The target is a transporter-associated domain-containing protein from an unclassified Aureimonas, and the sequence here may be just one domain of it.

Target sequence: MRPAEAVSSAKRGIAELFVGESIQNLGLEEIEYSDDERVWHITLGFSRPWDDRRGLSNLLGADALANRHYRVVKVRDEDGAIISVKLRELN

The site combines helices, strands and loops. It offers hydrophobic side chains (L17, F18, L56, L59, L60, I82, V85 and L87), charged ones (E16, E21, R48, R54, D63 and R71) and backbone available for hydrogen bonding. The binder, an 89-residue minibinder, faces it mainly with helices 1 and 3.

Starting binder: SLEDFEEKLEELKLNTLVKALNLLRAIKASDKKDIKKTKKKLDKIFDEGVSEFEKLFDEFDVSDEDAEEFIEYFREQFNALYDYVIKNQ

Backbone model:
């Protein structure tokens, strides 16, 4: 699939997975294709109003309070399926 | 650390929701829908996710009150995903 199609699949997947939250400003941060896996690694950024993170007040930390959240979406090249969504590692 | 706990919890939550999403998309693409079988599979995905959450809660000494609050929040997210995918085809 084309890079733009992989990004669209990743954005739709994030919207569906975070449907219970009011995410805003969903945008592409980074894109990489893994030949070995035949998978797109799509890094998306978005914002969440802090008051929409109900039920987790005592478990929240610095990431939950950040202005912008980043998730790495793995999209299978063959069919655009969402393989996984993980937090971006910031070393 | 608290940051490690948050990352692990979020990733467990997302992994569980991705499994549910893929099941719901596969069932929607099929001409043959078995609502009872689908709900049974979704219940299993949810229960297995909760089991993994509880292991993490034990590892980080999360109180029962906080654990129940998270599981209720997760149930709301899980149900919202179901409603969204099924209704918005």
């Amino acid at each position: 699939m084309r890079p733009a199609e992989a990004v669209s699949s990743a954005k739709r997947g994030i919207a569906e997975l975070f449907v219970g939250e009011s995410i805003q400003n969903l945008g592409l941060e980074e894109i990489e294709y893994s030949d070995d896996e035949r998978v797109w690694h799509i890094t998306l950024g978005f914002s969440r109003p802090w008051d929409d993170r109900r039920g987790l007040s005592n478990l929240l930390g610095a990431d939950a309070l950040a202005n912008r959240h980043y998730r790495v979406v793995k999209v299978r090249d063959e069919d655009g399926a969402i393989i996984s969504v993980k937090l971006r590692e910031l070393n | 650390s608290l940051e490690d706990f948050e990352e692990k919890l979020e990733e467990l939550k997302l992994n569980t929701l991705v499994k549910a999403l893929n099941l719901l998309r596969a069932i929607k693409a099929s001409d043959k829908k078995d609502i009872k079988k689908t709900k049974k599979k979704l219940d299993k995905i949810f229960d297995e996710g909760v089991s993994e959450f509880e292991k993490l809660f034990d590892e980080f000494d999360v109180s029962d009150e906080d654990a129940e609050e998270f599981i209720e929040y997760f149930r709301e997210q899980f149900n919202a995903l179901y409603d969204y995918v099924i209704k918005n085809q």

All structures and outcomes below are computed predictions, with no binding measured. Each round is compared with the working design, the best binder so far. Mutations are always in the binder, and target residues are identified as such.

## Round 1: E6G

Binding after E6G is predicted to be stronger. In helix 1, E6 rests against target G61, whereas glycine only grazes target L59, L60 and G61. The glutamate has no charged partner, so removing it may relieve crowding or the cost of burying a charge. E6G enters the working design.

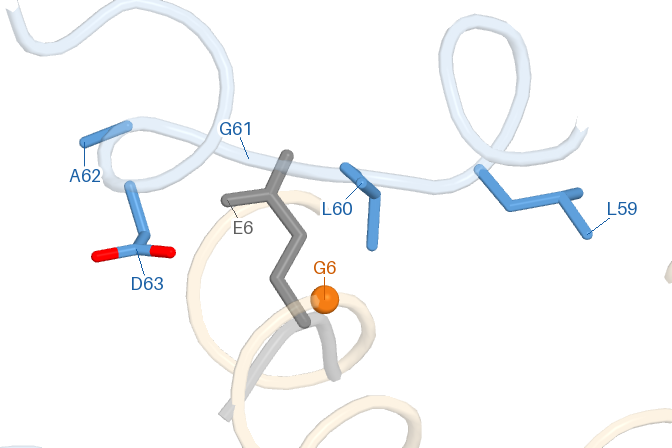
E6G near target L59 to D63, with the old side chain gray, the new one orange and target residues blue. Dashes in these pictures mark polar contacts in a single prediction; the text counts only contacts that most of the models share.

## Round 2: E10N

With E10N, the modelled association seems to deteriorate sharply. E10, in helix 1, forms a salt bridge with target R71 and lies against target L87. Asparagine touches target L60 and L87 but is shorter and neutral, and the lost charge pair probably explains the drop. E10 stays.

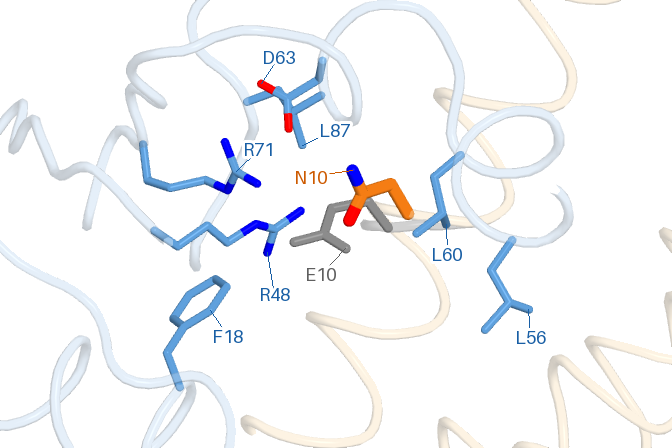
E10N among target residues including R48, L60, R71 and L87.

## Round 3: E11Q

When E11Q is introduced, the predicted complex is tighter. E11, in helix 1, contacts target K86 and hydrogen-bonds to the backbone of target L87. Glutamine lies against both and bonds to the backbone of target V85, which binder V18 now also touches. An amide can donate as well as accept hydrogen bonds, which likely suits this strand. E11Q is carried forward.

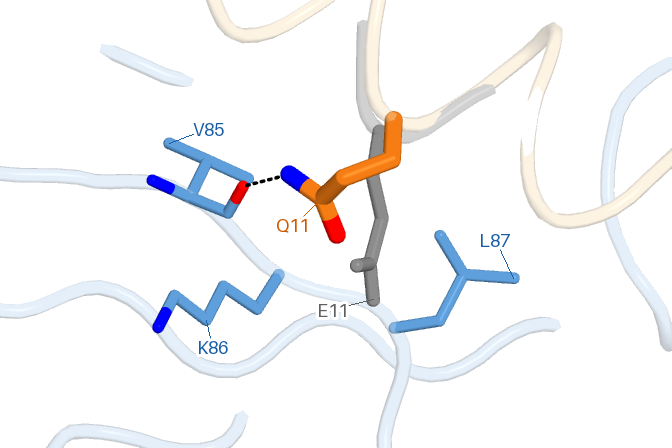
E11Q beside target V85, K86 and L87.

## Round 4: F5L+E7R+F70Y

With F5L+E7R+F70Y installed, the design is expected to be a superior binder. In helix 1, E7 touches target A62 and L87. Arginine keeps the L87 contact, reaches target L90, forms a salt bridge with target D63 and bonds to the backbone of target R88.

Nearby, F5L retains target L59 but gives up L56. In helix 3, F70Y keeps target L56 and L60 and trades S57 for L59. Binder Y73 also gains a hydrogen bond to target R48, and binder E76 a salt bridge with target R54. Arginine's reach and charge look useful, but no mutation can be credited alone. All three join the working design.

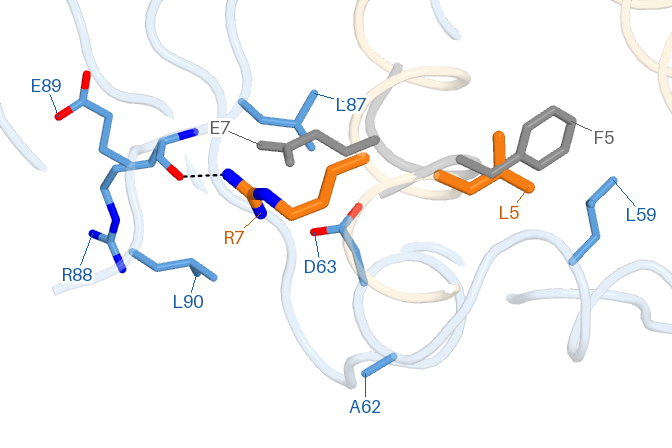
E7R and F5L with target residues including L59, D63, L87, R88 and L90.

## Round 5: R7N+L21F+E76Q

For this binder, R7N+L21F+E76Q is predicted to hinder binding. Of the arginine's partners, N7 keeps only target L87, and in helix 3, E76Q loses the salt bridge with target R54. In helix 1, L21F adds target I82 to its contacts with E16 and L17, but binder V18 loses that same isoleucine. The broken charge pairs may outweigh any packing gain, and the set is dropped.

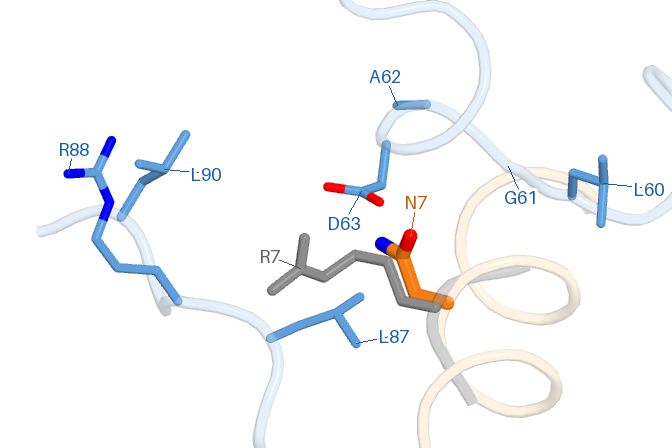
R7N with target residues including D63, L87, R88 and L90.

## Round 6: L2K+R25Y+Q77P

Computed binding after L2K+R25Y+Q77P is weaker. Position 2 hardly meets the target either way. In helix 1, R25Y removes a positive charge near target R12 but reduces a salt bridge with target E16 to a hydrogen bond. Q77 rests on target G20 and E21, while proline only skims V19, and binder Y73 loses its hydrogen bond to target E21. Proline may also strain helix 3, though the causes cannot be separated. None is kept.

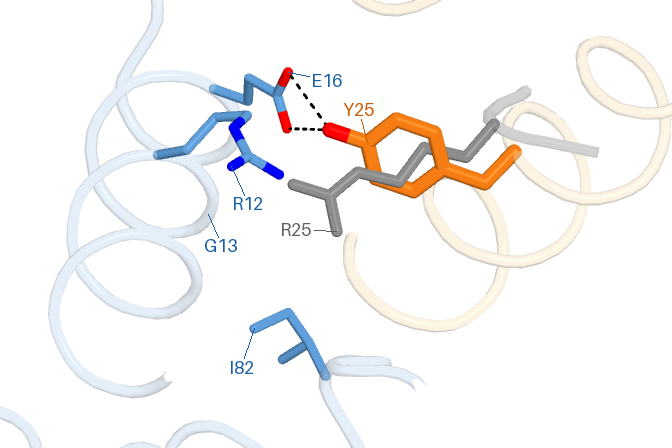
R25Y near target R12, G13, E16 and I82.

## Round 7: K13M

With K13M, the predicted association seems to hold. K13, in helix 1, pairs with target E21 but sits near the like charge of target R48. Methionine makes no lasting contact, so losing the attraction and the repulsion together may roughly cancel. The working design keeps K13.

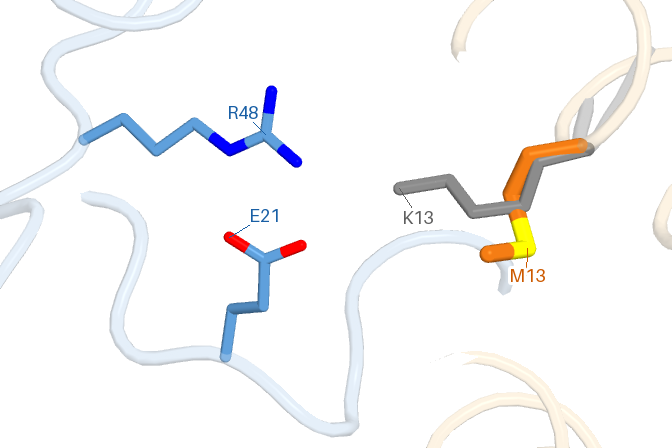
K13M beside target E21 and R48.

## Round 8: E10K

When E10K is introduced, the modelled complex is far weaker. E10 by now forms salt bridges with target R48 and R71. Lysine loses both and pairs with target D63, while binder R7 loses its links to target D63 and R88. Reversing the charge appears to both mismatch the target's arginines and take a neighbour's partner. E10K is discarded.

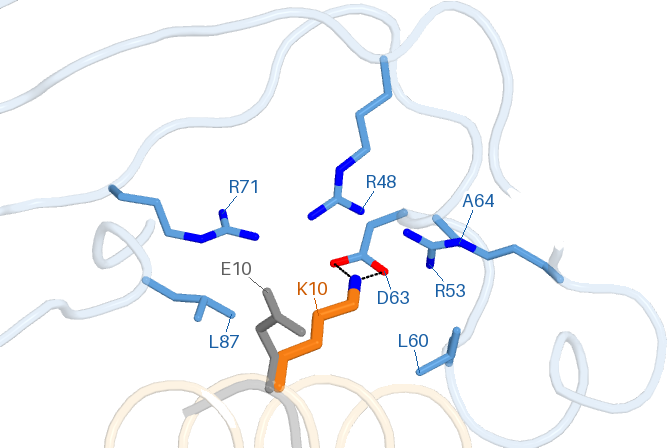
E10K among target residues including R48, D63, R71 and L87.

## Round 9: L2I+E10Q+V62F

With L2I+E10Q+V62F installed, the design is predicted to be a much inferior binder. I2 settles against target N58, and loop residue 62 touches target L59 before and after. Q10 contacts target L60 and L87 but forfeits the salt bridges with R48 and R71, and binder R7 loses its bridge to target D63. Glutamine is about the size of glutamate, so alongside E10N and E10K this suggests that the negative charge matters, although the other mutations may contribute. The working design is unchanged.

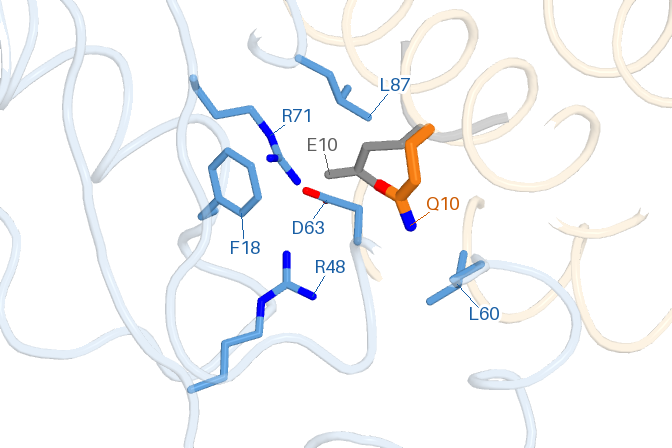
E10Q among target residues including R48, L60, R71 and L87.

## Round 10: L2F+L9Y+L21F

L2F+L9Y+L21F hinders predicted binding. Position 2 remains peripheral. L9, in helix 1, lies against target L59 and L60, but tyrosine keeps only L59. F21 adds target G13 and I82, while binder V18 again loses I82. Binder R7 also loses its salt bridge, and binder V62 its contact with target L59. The larger rings may unsettle the surrounding fit, and they are not retained.

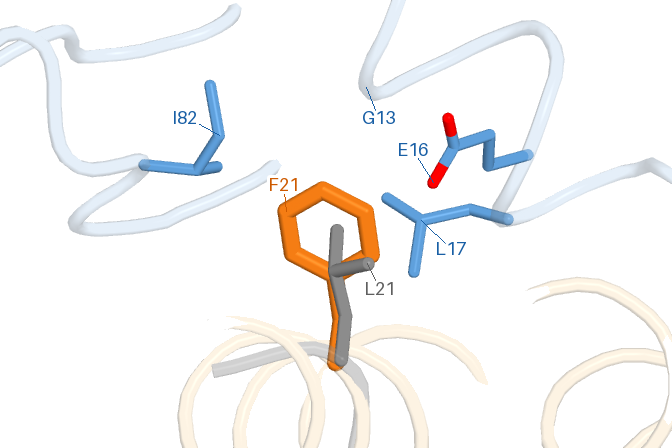
L21F against target G13, E16, L17 and I82.

## Round 11: Q11Y

Binding after Q11Y is expected to be weaker. In the working design, Q11 hydrogen-bonds to the backbone of target V85 and L87. Tyrosine merely leans on target K86, and binder R7's salt bridge and binder V18's contact with target V85 both disappear. A bulky ring apparently cannot replace the amide along this strand, so Q11 stays.

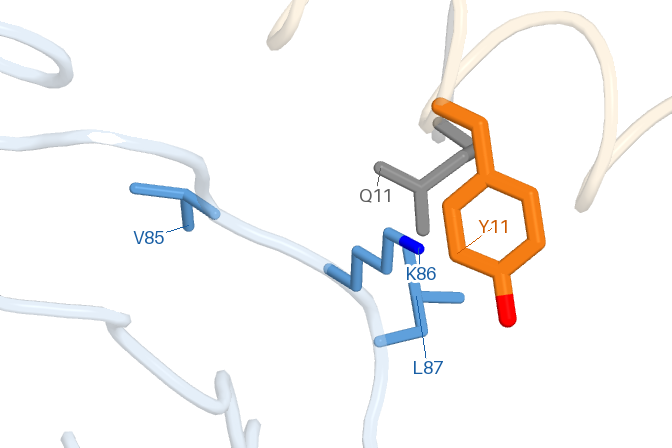
Q11Y beside target V85, K86 and L87.

## Round 12: L21H

With L21H, the computed association seems largely unchanged. Leucine rests on target E16 and L17. Histidine hydrogen-bonds to the first and still touches the second, which binder L81 now also reaches. The new bond may only repay the cost of burying a more polar group. L21 remains.

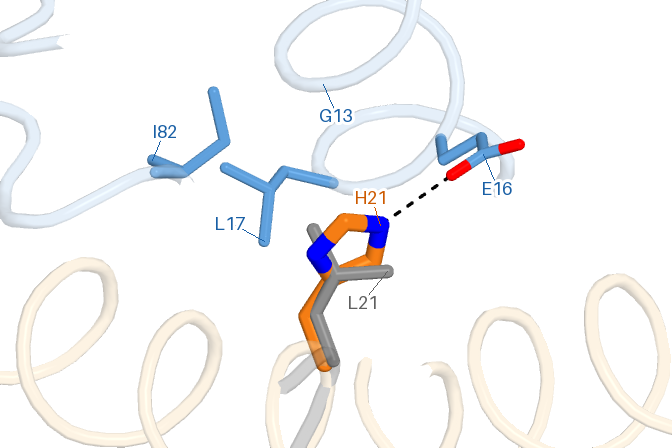
L21H near target G13, E16, L17 and I82.

## Round 13: E3N

When E3N is introduced, the predicted complex is essentially no different. Near the start of helix 1, E3 just brushes target L90, while asparagine bonds to the backbone of target D63. Binder E69 meanwhile loses contact with target L56. A hydrogen bond at the rim competes with water and may add little. E3N is not adopted.

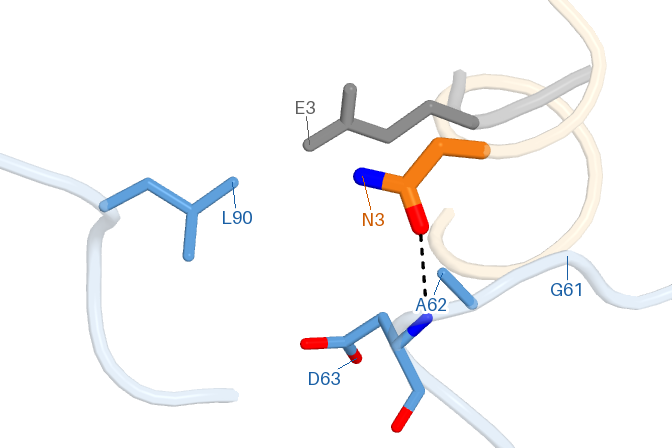
E3N near target G61, A62, D63 and L90.

## Round 14: L81F

With L81F installed, the design is expected to be a roughly equivalent binder. This helix 3 position shifts its contact from target E16 to L17. Binder V85 picks up target E16 as binder L21 loses it, and binder E69 leaves target L56. The packing seems redistributed without net gain, and L81 stays.

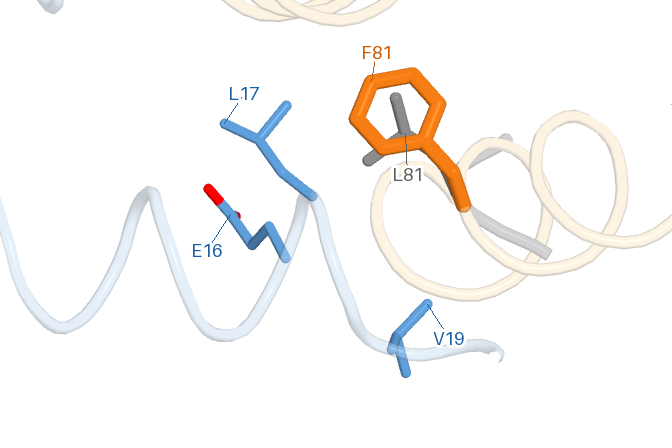
L81F beside target E16, L17 and V19.

## Round 15: Y73W

For this binder, Y73W is predicted to be binding-neutral. Y73, in helix 3, hydrogen-bonds to target E21 and R48 and nestles against target E21, W50 and L56. Tryptophan loses the bonds but keeps the packing and adds target R54, so its broader ring may compensate. The working design retains Y73.

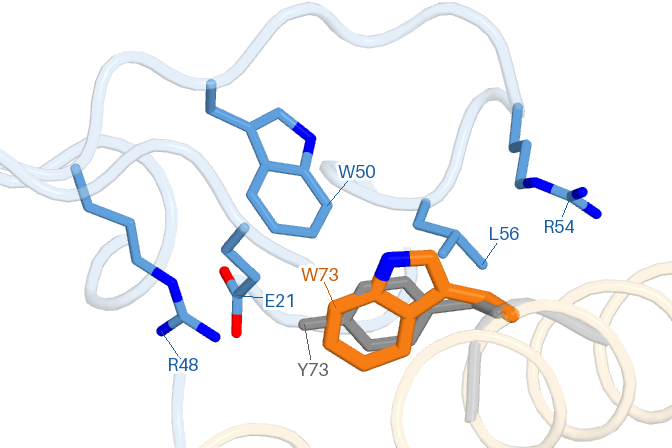
Y73W among target E21, R48, W50, R54 and L56.

## Round 16: L5I

Modelled binding after L5I is about the same. Leucine and isoleucine both sit against target L59, which suggests that this hydrophobic contact tolerates either branching pattern. L5 is kept.

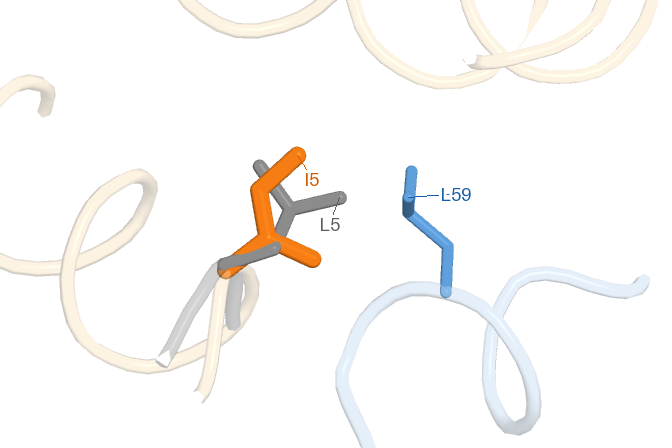
L5I against target L59.

## Round 17: R7W+Q11W+E69I

With R7W+Q11W+E69I, the predicted association seems to deteriorate greatly. W7 lies along target L87, R88 and E89 without arginine's salt bridge or backbone bond. W11 touches only target K86, giving up the strand hydrogen bonds. In helix 3, I69 contacts target R54 and L56 but cannot form E69's salt bridge with R54. Each mutation swaps polar pairing for nonpolar contact, a likely cause of the loss, though their shares are unknown. All are rejected.

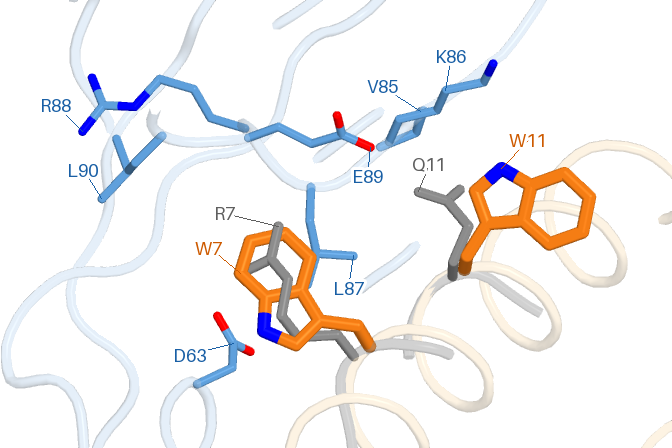
R7W and Q11W with target D63 and V85 to L90.

## The resulting design

The best design is the one from round 4, carrying F5L+E6G+E7R+E11Q+F70Y. It is predicted to bind far better than the starting binder, and its interface is modelled with confidence.

Final binder: SLEDLGRKLEQLKLNTLVKALNLLRAIKASDKKDIKKTKKKLDKIFDEGVSEFEKLFDEFDVSDEDAEEYIEYFREQFNALYDYVIKNQ

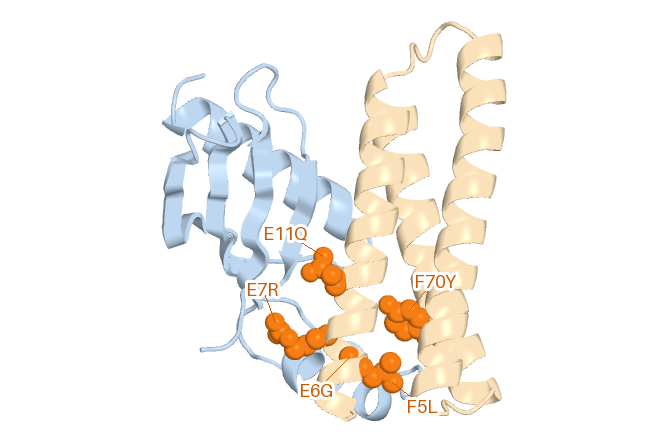
The whole final complex, with the target pale blue, the binder pale orange and side chains that differ from the start as orange spheres.

## What this target wants

The predictions most clearly favor glutamate at binder position 10, facing target R48 and R71, and glutamine at 11, bonding to the backbone of target V85 and L87. They prefer glycine to glutamate at 6. Arginine at 7, reaching target D63 and R88, also looks favorable, though it is only ever changed in combination.

Hydrophobic packing surrounds these polar contacts. Binder L5, L9, V62 and Y70 cover the patch formed by target L56, L59 and L60, while binder L14, V18 and L21 cover target L17, F18, I82 and V85. Either tyrosine or tryptophan serves at 73, and binder glutamates 69 and 76 pair with target R54. The single mutations at 3, 5, 13, 21 and 81 are tolerated without predicted gain.

The predictions argue against neutralizing or reversing the charge at 10 and against aromatic residues at 11. With less certainty, since the mutations come in groups, they also disfavor proline at 77, added bulk at 9 and 21, and giving up the salt bridges at 7, 25, 69 and 76.